Engineer: The target is UDP-glucose 4-epimerase from Bacteroidota, possibly just one domain: MKRVDATDKAKNLIQQLKEKHGDLMFYQAGGCCEGTQPQCFRKGEFYLRYKDVCIGTIEDIEFWVDKDLFEYWKHAHFELDVIDAIGAGGFSLEVPLGKTFKVNYRIFTQDEINLLDEVKLNT

The starting binder is a nanobody, numbered sequentially like the target: QVQLVESGGGLVQAEGSLRLSCLVSGDVGIIYFMGWYRQAPGKQREFVARISYKGDTLYADSVRGRFTISKDNSKKTLYLQMGSLQPEDTAVYYCRLASRGDYWGQGTQVTVSS

Computed backbone of the complex, before any changes:
Amino acid sequence: MKRVDATDKAKNLIQQLKEKHGDLMFYQAGGCCEGTQPQCFRKGEFYLRYKDVCIGTIEDIEFWVDKDLFEYWKHAHFELDVIDAIGAGGFSLEVPLGKTFKVNYRIFTQDEINLLDEVKLNT
Amino acid sequence: QVQLVESGGGLVQAEGSLRLSCLVSGDVGIIYFMGWYRQAPGKQREFVARISYKGDTLYADSVRGRFTISKDNSKKTLYLQMGSLQPEDTAVYYCRLASRGDYWGQGTQVTVSS
């Protein structure tokens, strides 16, 4: 059972960003609540902390999550989507294009939890 | 306490140049990104440029080729070299820093006369 997936709109934007910038990475910052947006960077642009968690890949691009966020949300499915927005995305690669990545969350069923893919830790 | 202090703004004629500086003081930890935003009167604040801790840059299309972002880690200072300035570049320019927290400067006015 995959922990992260993407809409077709998000996959299309990812291909545009790959063509423009090369290899990419995603990072979802931590917080007590939902509301921080995922960010897209060139691979290696973001400094990953010890034990940050790769929850899977989208189009062969690793999706990293803050270690503390993962502890709170390890039973949620992350669906990467994109919206049209100006001034919302911080320092993310899609910002100059007038777009912003977002995540739609849902909680896994108990059966899905038993089948979850293993994560990769930054060590 | 973390403080970001911009300087280098002012009045300049069209086609002129300015160099903005942003001094970072206080204990910020690891700085992931530093960058510049701007806000013209009556408009939303917009992205200008940013630089990663490894030096990778990103520019808004409206400034690419005219502005250059750089940093000096030893001085904890971010720079924006602005060339070929036009009246539409008139704005308050804000320094922004992303670390463990998200920090903003108070801004510096840039005015480009025609």

Where does it sit?

Analyst: On a site made largely of loops. The target's Phe91 lies against binder Phe33, Tyr37, Arg50, Arg96 and Ala98. CDR1 and CDR2 cover target Glu45, Phe46 and Tyr47, while binder Phe47 and Leu58 meet a hydrophobic patch around target Pro96. All structures and effects of sequence changes here are inferred by computation, not measured.

Engineer: Taking that as the template, what does A98Y do?

Analyst: Predicted affinity is essentially unchanged. In CDR3, alanine contacts target Phe91, and tyrosine reaches Phe46 as well. The ring fits without evident benefit, so the template stays.

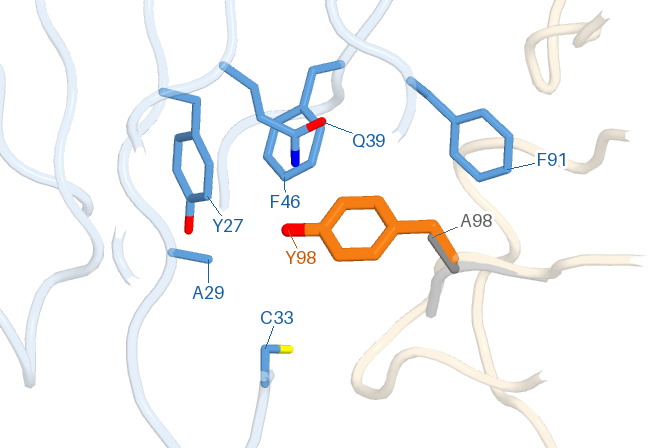
A98Y near target Phe46 and Phe91, with the old side chain gray, the new one orange and target residues blue. These views use one predicted model apiece and draw its polar contacts as dashes; some don't hold up in repeat predictions, and the text doesn't count them.

Engineer: And G35R, in CDR1?

Analyst: It is predicted to diminish binding sharply. Glycine only grazes target Phe91, and the arginine mutant has no reliable pose. A long, charged side chain probably cannot fit there.

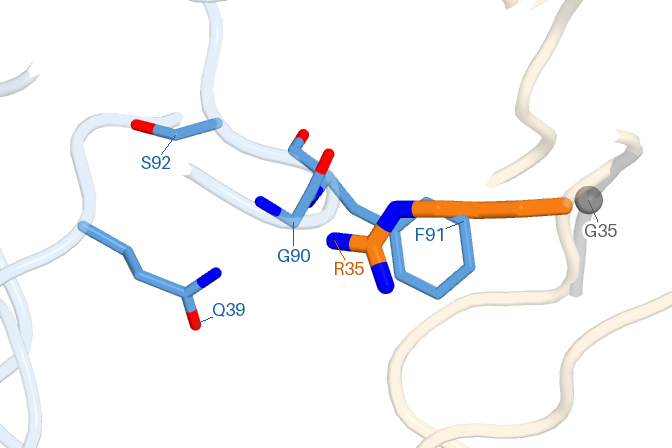
G35R overlaid on the template's pose, near target Gly90 and Phe91.

Engineer: What about T57P?

Analyst: Predicted affinity holds steady, and the replacement is not kept. This CDR2 residue hydrogen-bonds to target Arg42 through its backbone, and proline preserves that bond, suggesting the side chain matters little.

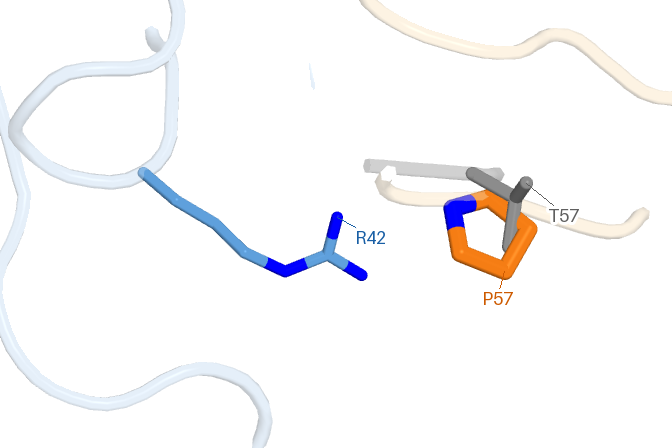
T57P beside target Arg42.

Engineer: How does G35D fare?

Analyst: Predicted affinity decreases steeply, and the mutant cannot be placed with confidence. Both charges now fare badly beside target Phe91, which points to crowding or the cost of burying a charge.

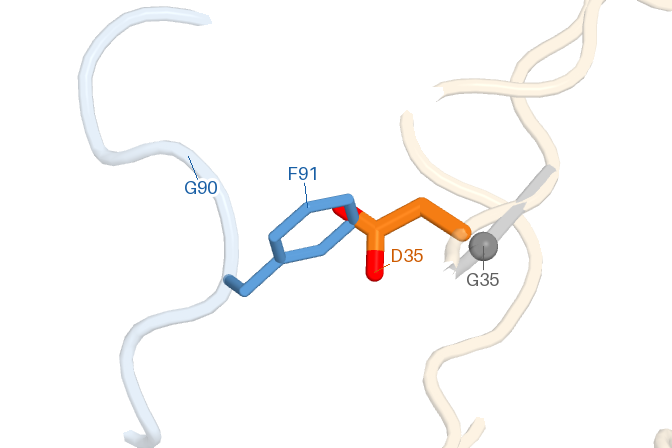
G35D overlaid on the template's pose, near target Gly90 and Phe91.

Engineer: What happens with F33L?

Analyst: A large decrease in predicted affinity, with no dependable pose. In CDR1, Phe33 nestles against target Phe41 and Phe91. Leucine is hydrophobic too, but presumably lacks the broad, flat face that suits this aromatic cluster.

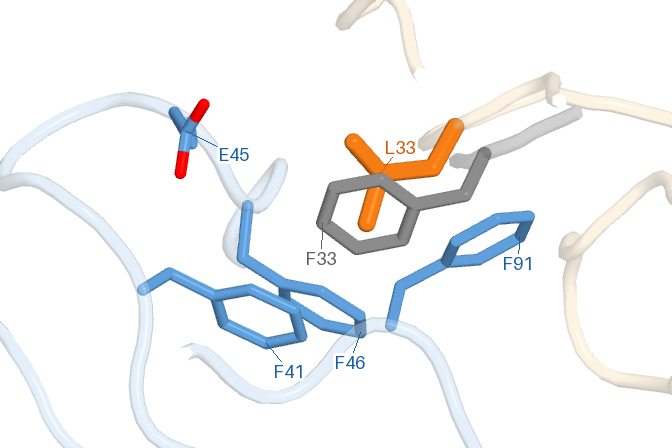
F33L near target Phe41 and Phe91.

Engineer: And R50M with K54L, both in CDR2?

Analyst: The pair is predicted to diminish binding greatly, leaving the pose uncertain. Arg50 forms a salt bridge with target Glu45, lies against Phe91 and hydrogen-bonds to its backbone, whereas Lys54 merely brushes target Gly44. Losing arginine's polar contacts is the likelier cause, though this mutant cannot separate the two.

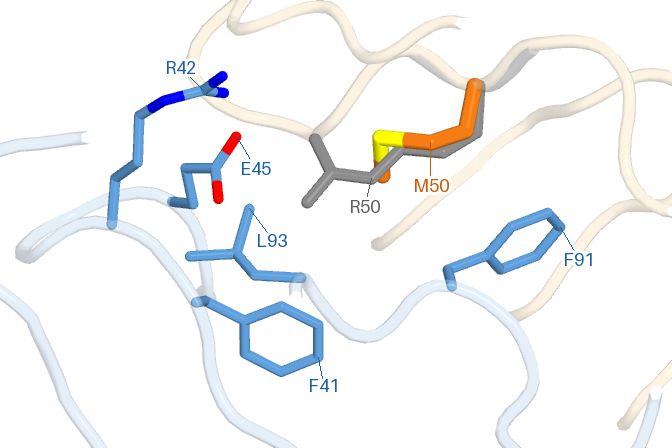
R50M overlaid on the template's pose, near target Glu45 and Phe91.

Engineer: How about D56Y with L58I?

Analyst: Predicted affinity decreases. Tyr56 removes a negative charge beside target Glu45 and rests on both it and Arg42, but Ile58 keeps only Leu93 of leucine's partners, losing Pro96. Binder Ser52 gains a hydrogen bond to Glu45, while binder Thr57 loses its bond to Arg42 and binder Phe47 leaves target Val95. The losses seem to outweigh the gains, with neither replacement singled out.

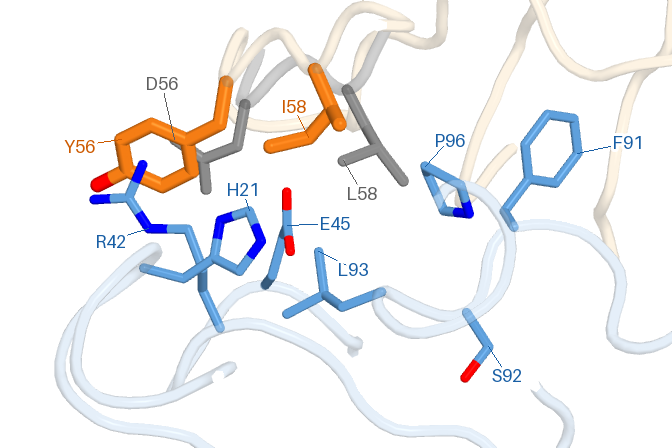
D56Y and L58I near target Arg42, Glu45, Leu93 and Pro96.

Engineer: What does R50G do alone?

Analyst: It is predicted to diminish binding severely, and no convincing pose emerges. Glycine offers nothing to target Glu45 or Phe91, so Arg50 looks like an anchor, despite its closeness to the target's positive Arg42.

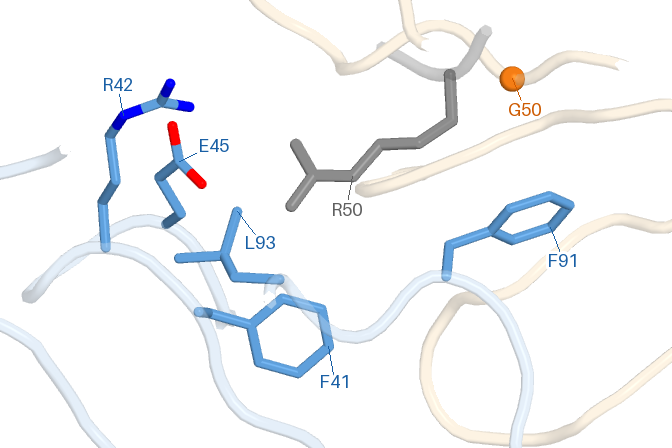
R50G overlaid near target Arg42, Glu45 and Phe91.

Engineer: And G35Q?

Analyst: Again predicted affinity decreases sharply, without a trustworthy pose. Glutamine is neutral, so charge alone cannot explain this position. Lack of room near target Phe91 fits better.

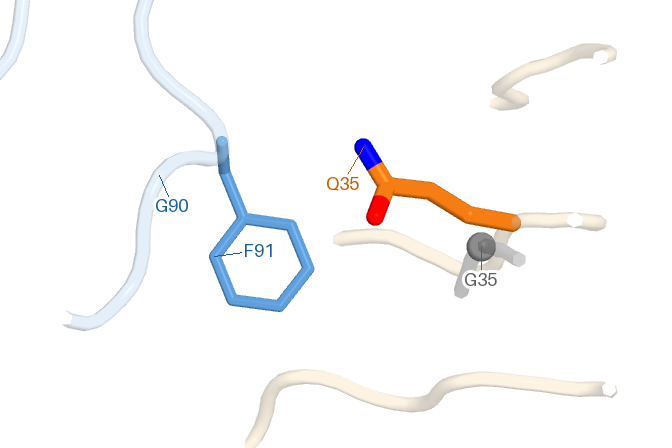
G35Q near target Gly90 and Phe91.

Engineer: What comes of D56N?

Analyst: No appreciable change in predicted affinity. Asparagine keeps aspartate's contact with target Glu45 without the like charge, so that repulsion apparently costs little. The template is still the starting design.

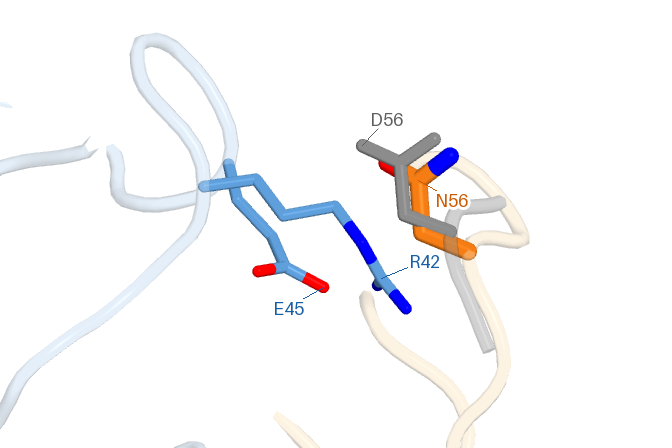
D56N near target Arg42 and Glu45.

Engineer: And F33W together with D56L?

Analyst: They are predicted to diminish binding drastically, and the placement becomes unreliable. Tryptophan may be too bulky against target Phe41 and Phe91, while leucine would put a nonpolar group by Glu45. Either could contribute.

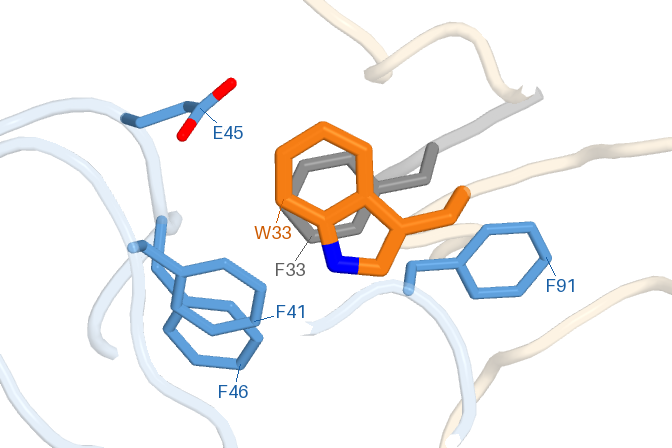
F33W near target Phe41 and Phe91.

Engineer: What about Y32D, in CDR1?

Analyst: It is predicted to boost binding. Tyrosine leans on target Phe46 and Tyr47. Aspartate keeps the Phe46 contact, hydrogen-bonds to the Tyr47 backbone and forms a salt bridge with target Arg49. Those polar partners appear to suit a carboxylate better than a ring. This mutant becomes the template.

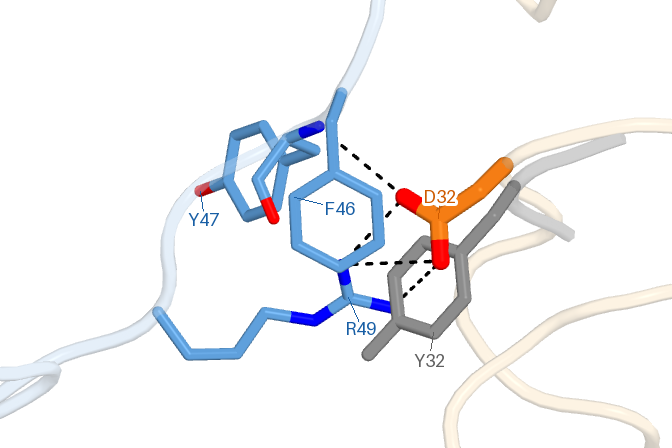
Y32D with target Phe46, Tyr47 and Arg49.

Engineer: On that template, what does G35M do?

Analyst: Predicted affinity decreases, although a pose survives. Methionine presses on target Phe91, but binder Tyr37 shifts from Phe91 to Gly89, and binder Phe47 loses target Pro96. Even a flexible, nonpolar side chain seems to displace its neighbors.

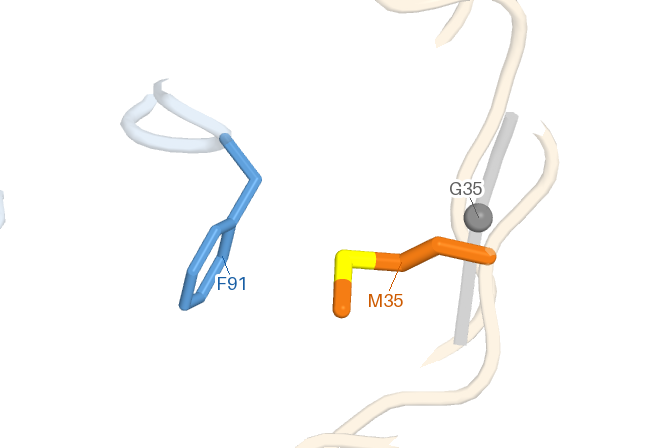
G35M beside target Phe91.

Engineer: How do F33Y and R50W fare together?

Analyst: Predicted affinity decreases dramatically, with no credible pose. Tryptophan cannot reproduce arginine's salt bridge to target Glu45, and tyrosine adds a hydroxyl near target Phe41 and Phe91. Losing Arg50 could suffice, so Tyr33's own effect is unknown.

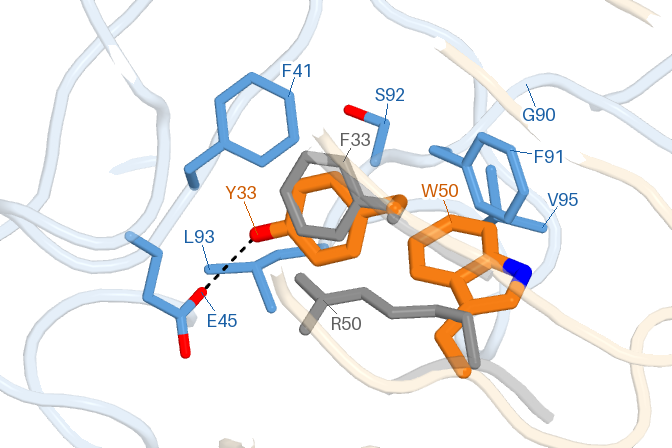
F33Y and R50W near target Phe41, Glu45 and Phe91.

Engineer: And G35Y?

Analyst: This one is predicted to diminish binding heavily, and its position on the target is unresolved. A rigid ring probably overfills the narrow space that glycine leaves by target Phe91.

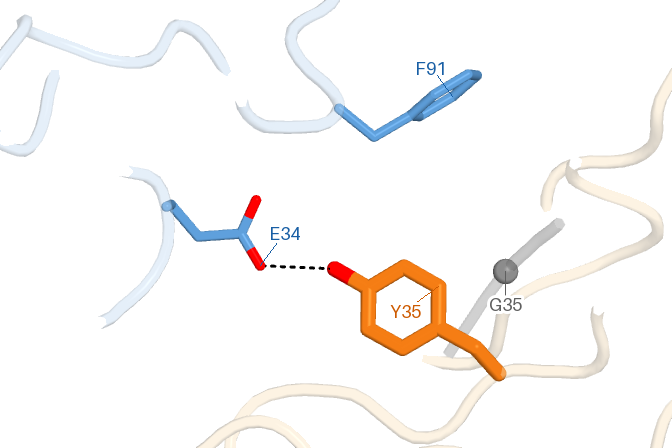
G35Y near target Glu34 and Phe91.

Engineer: What does D102Y do, in CDR3?

Analyst: Predicted affinity increases. Aspartate has no lasting target contact, whereas tyrosine lies on target Glu34 and Gly35 and hydrogen-bonds to Gln39. Binder Arg96 also gains a salt bridge with Glu34, perhaps helped by the removal of a nearby negative charge. The template now carries Y32D and D102Y.

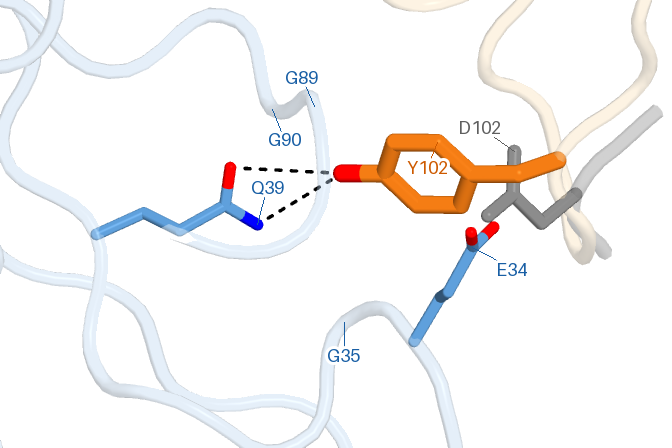
D102Y with target Glu34, Gly35 and Gln39.

Engineer: And Y53N with A98Y?

Analyst: Together they are predicted to boost binding, and both are kept. In CDR2, Asn53 retains tyrosine's contact with target Tyr47 but gives up Glu45. Tyr98 adds target Phe46 to alanine's Phe91 contact and hydrogen-bonds to Gln39, while binder Tyr102 gains a bond to the Phe91 backbone. The two tyrosines may support each other, but A98Y was neutral on the starting design and Y53N is untested alone, so the credit belongs to the pair.

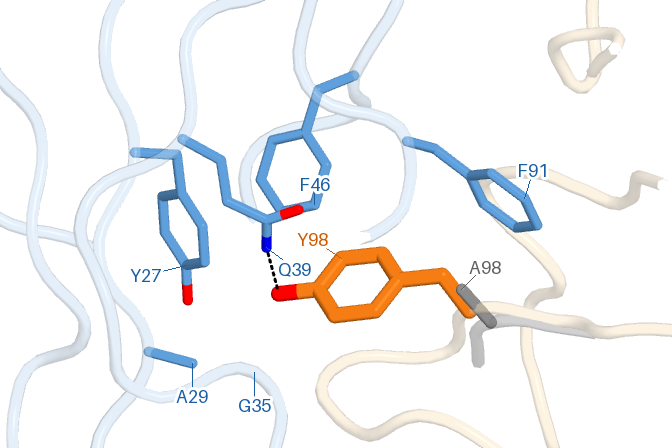
A98Y near target Gln39, Phe46 and Phe91.

Engineer: Which design is best overall?

Analyst: That last mutant, combining Y32D, Y53N, A98Y and D102Y. Its modelled interface is confident, and its predicted affinity is far above the start's. Its sequence is: QVQLVESGGGLVQAEGSLRLSCLVSGDVGIIDFMGWYRQAPGKQREFVARISNKGDTLYADSVRGRFTISKDNSKKTLYLQMGSLQPEDTAVYYCRLYSRGYYWGQGTQVTVSS

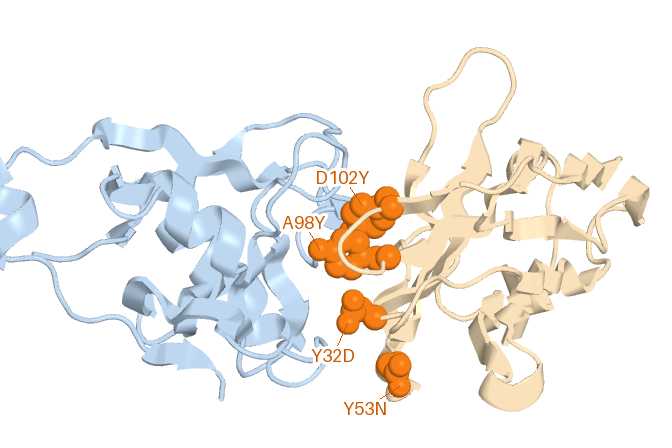
The final complex, target pale blue and binder pale orange, with side chains changed from the start as orange spheres.

Engineer: So what does this target want from a binder?

Analyst: The predictions favor surrounding target Phe91 with binder Phe33, Tyr37, Phe47 and Arg50, the arginine also pairing with target Glu45. They favor glycine at binder position 35, aspartate at 32 facing target Arg49, and tyrosine at 102 reaching target Gln39, beside the salt bridge from binder Arg96 to target Glu34. Tyr98 and Asn53 are favored in combination.

Binder positions 56 and 57 tolerate asparagine and proline, respectively, without gain, while Leu58 is safest left against target Leu93 and Pro96. The predictions argue against adding bulk at binder position 35, shrinking Phe33 to leucine or replacing Arg50. The modelled gains come from the edges of the site, with the core left intact.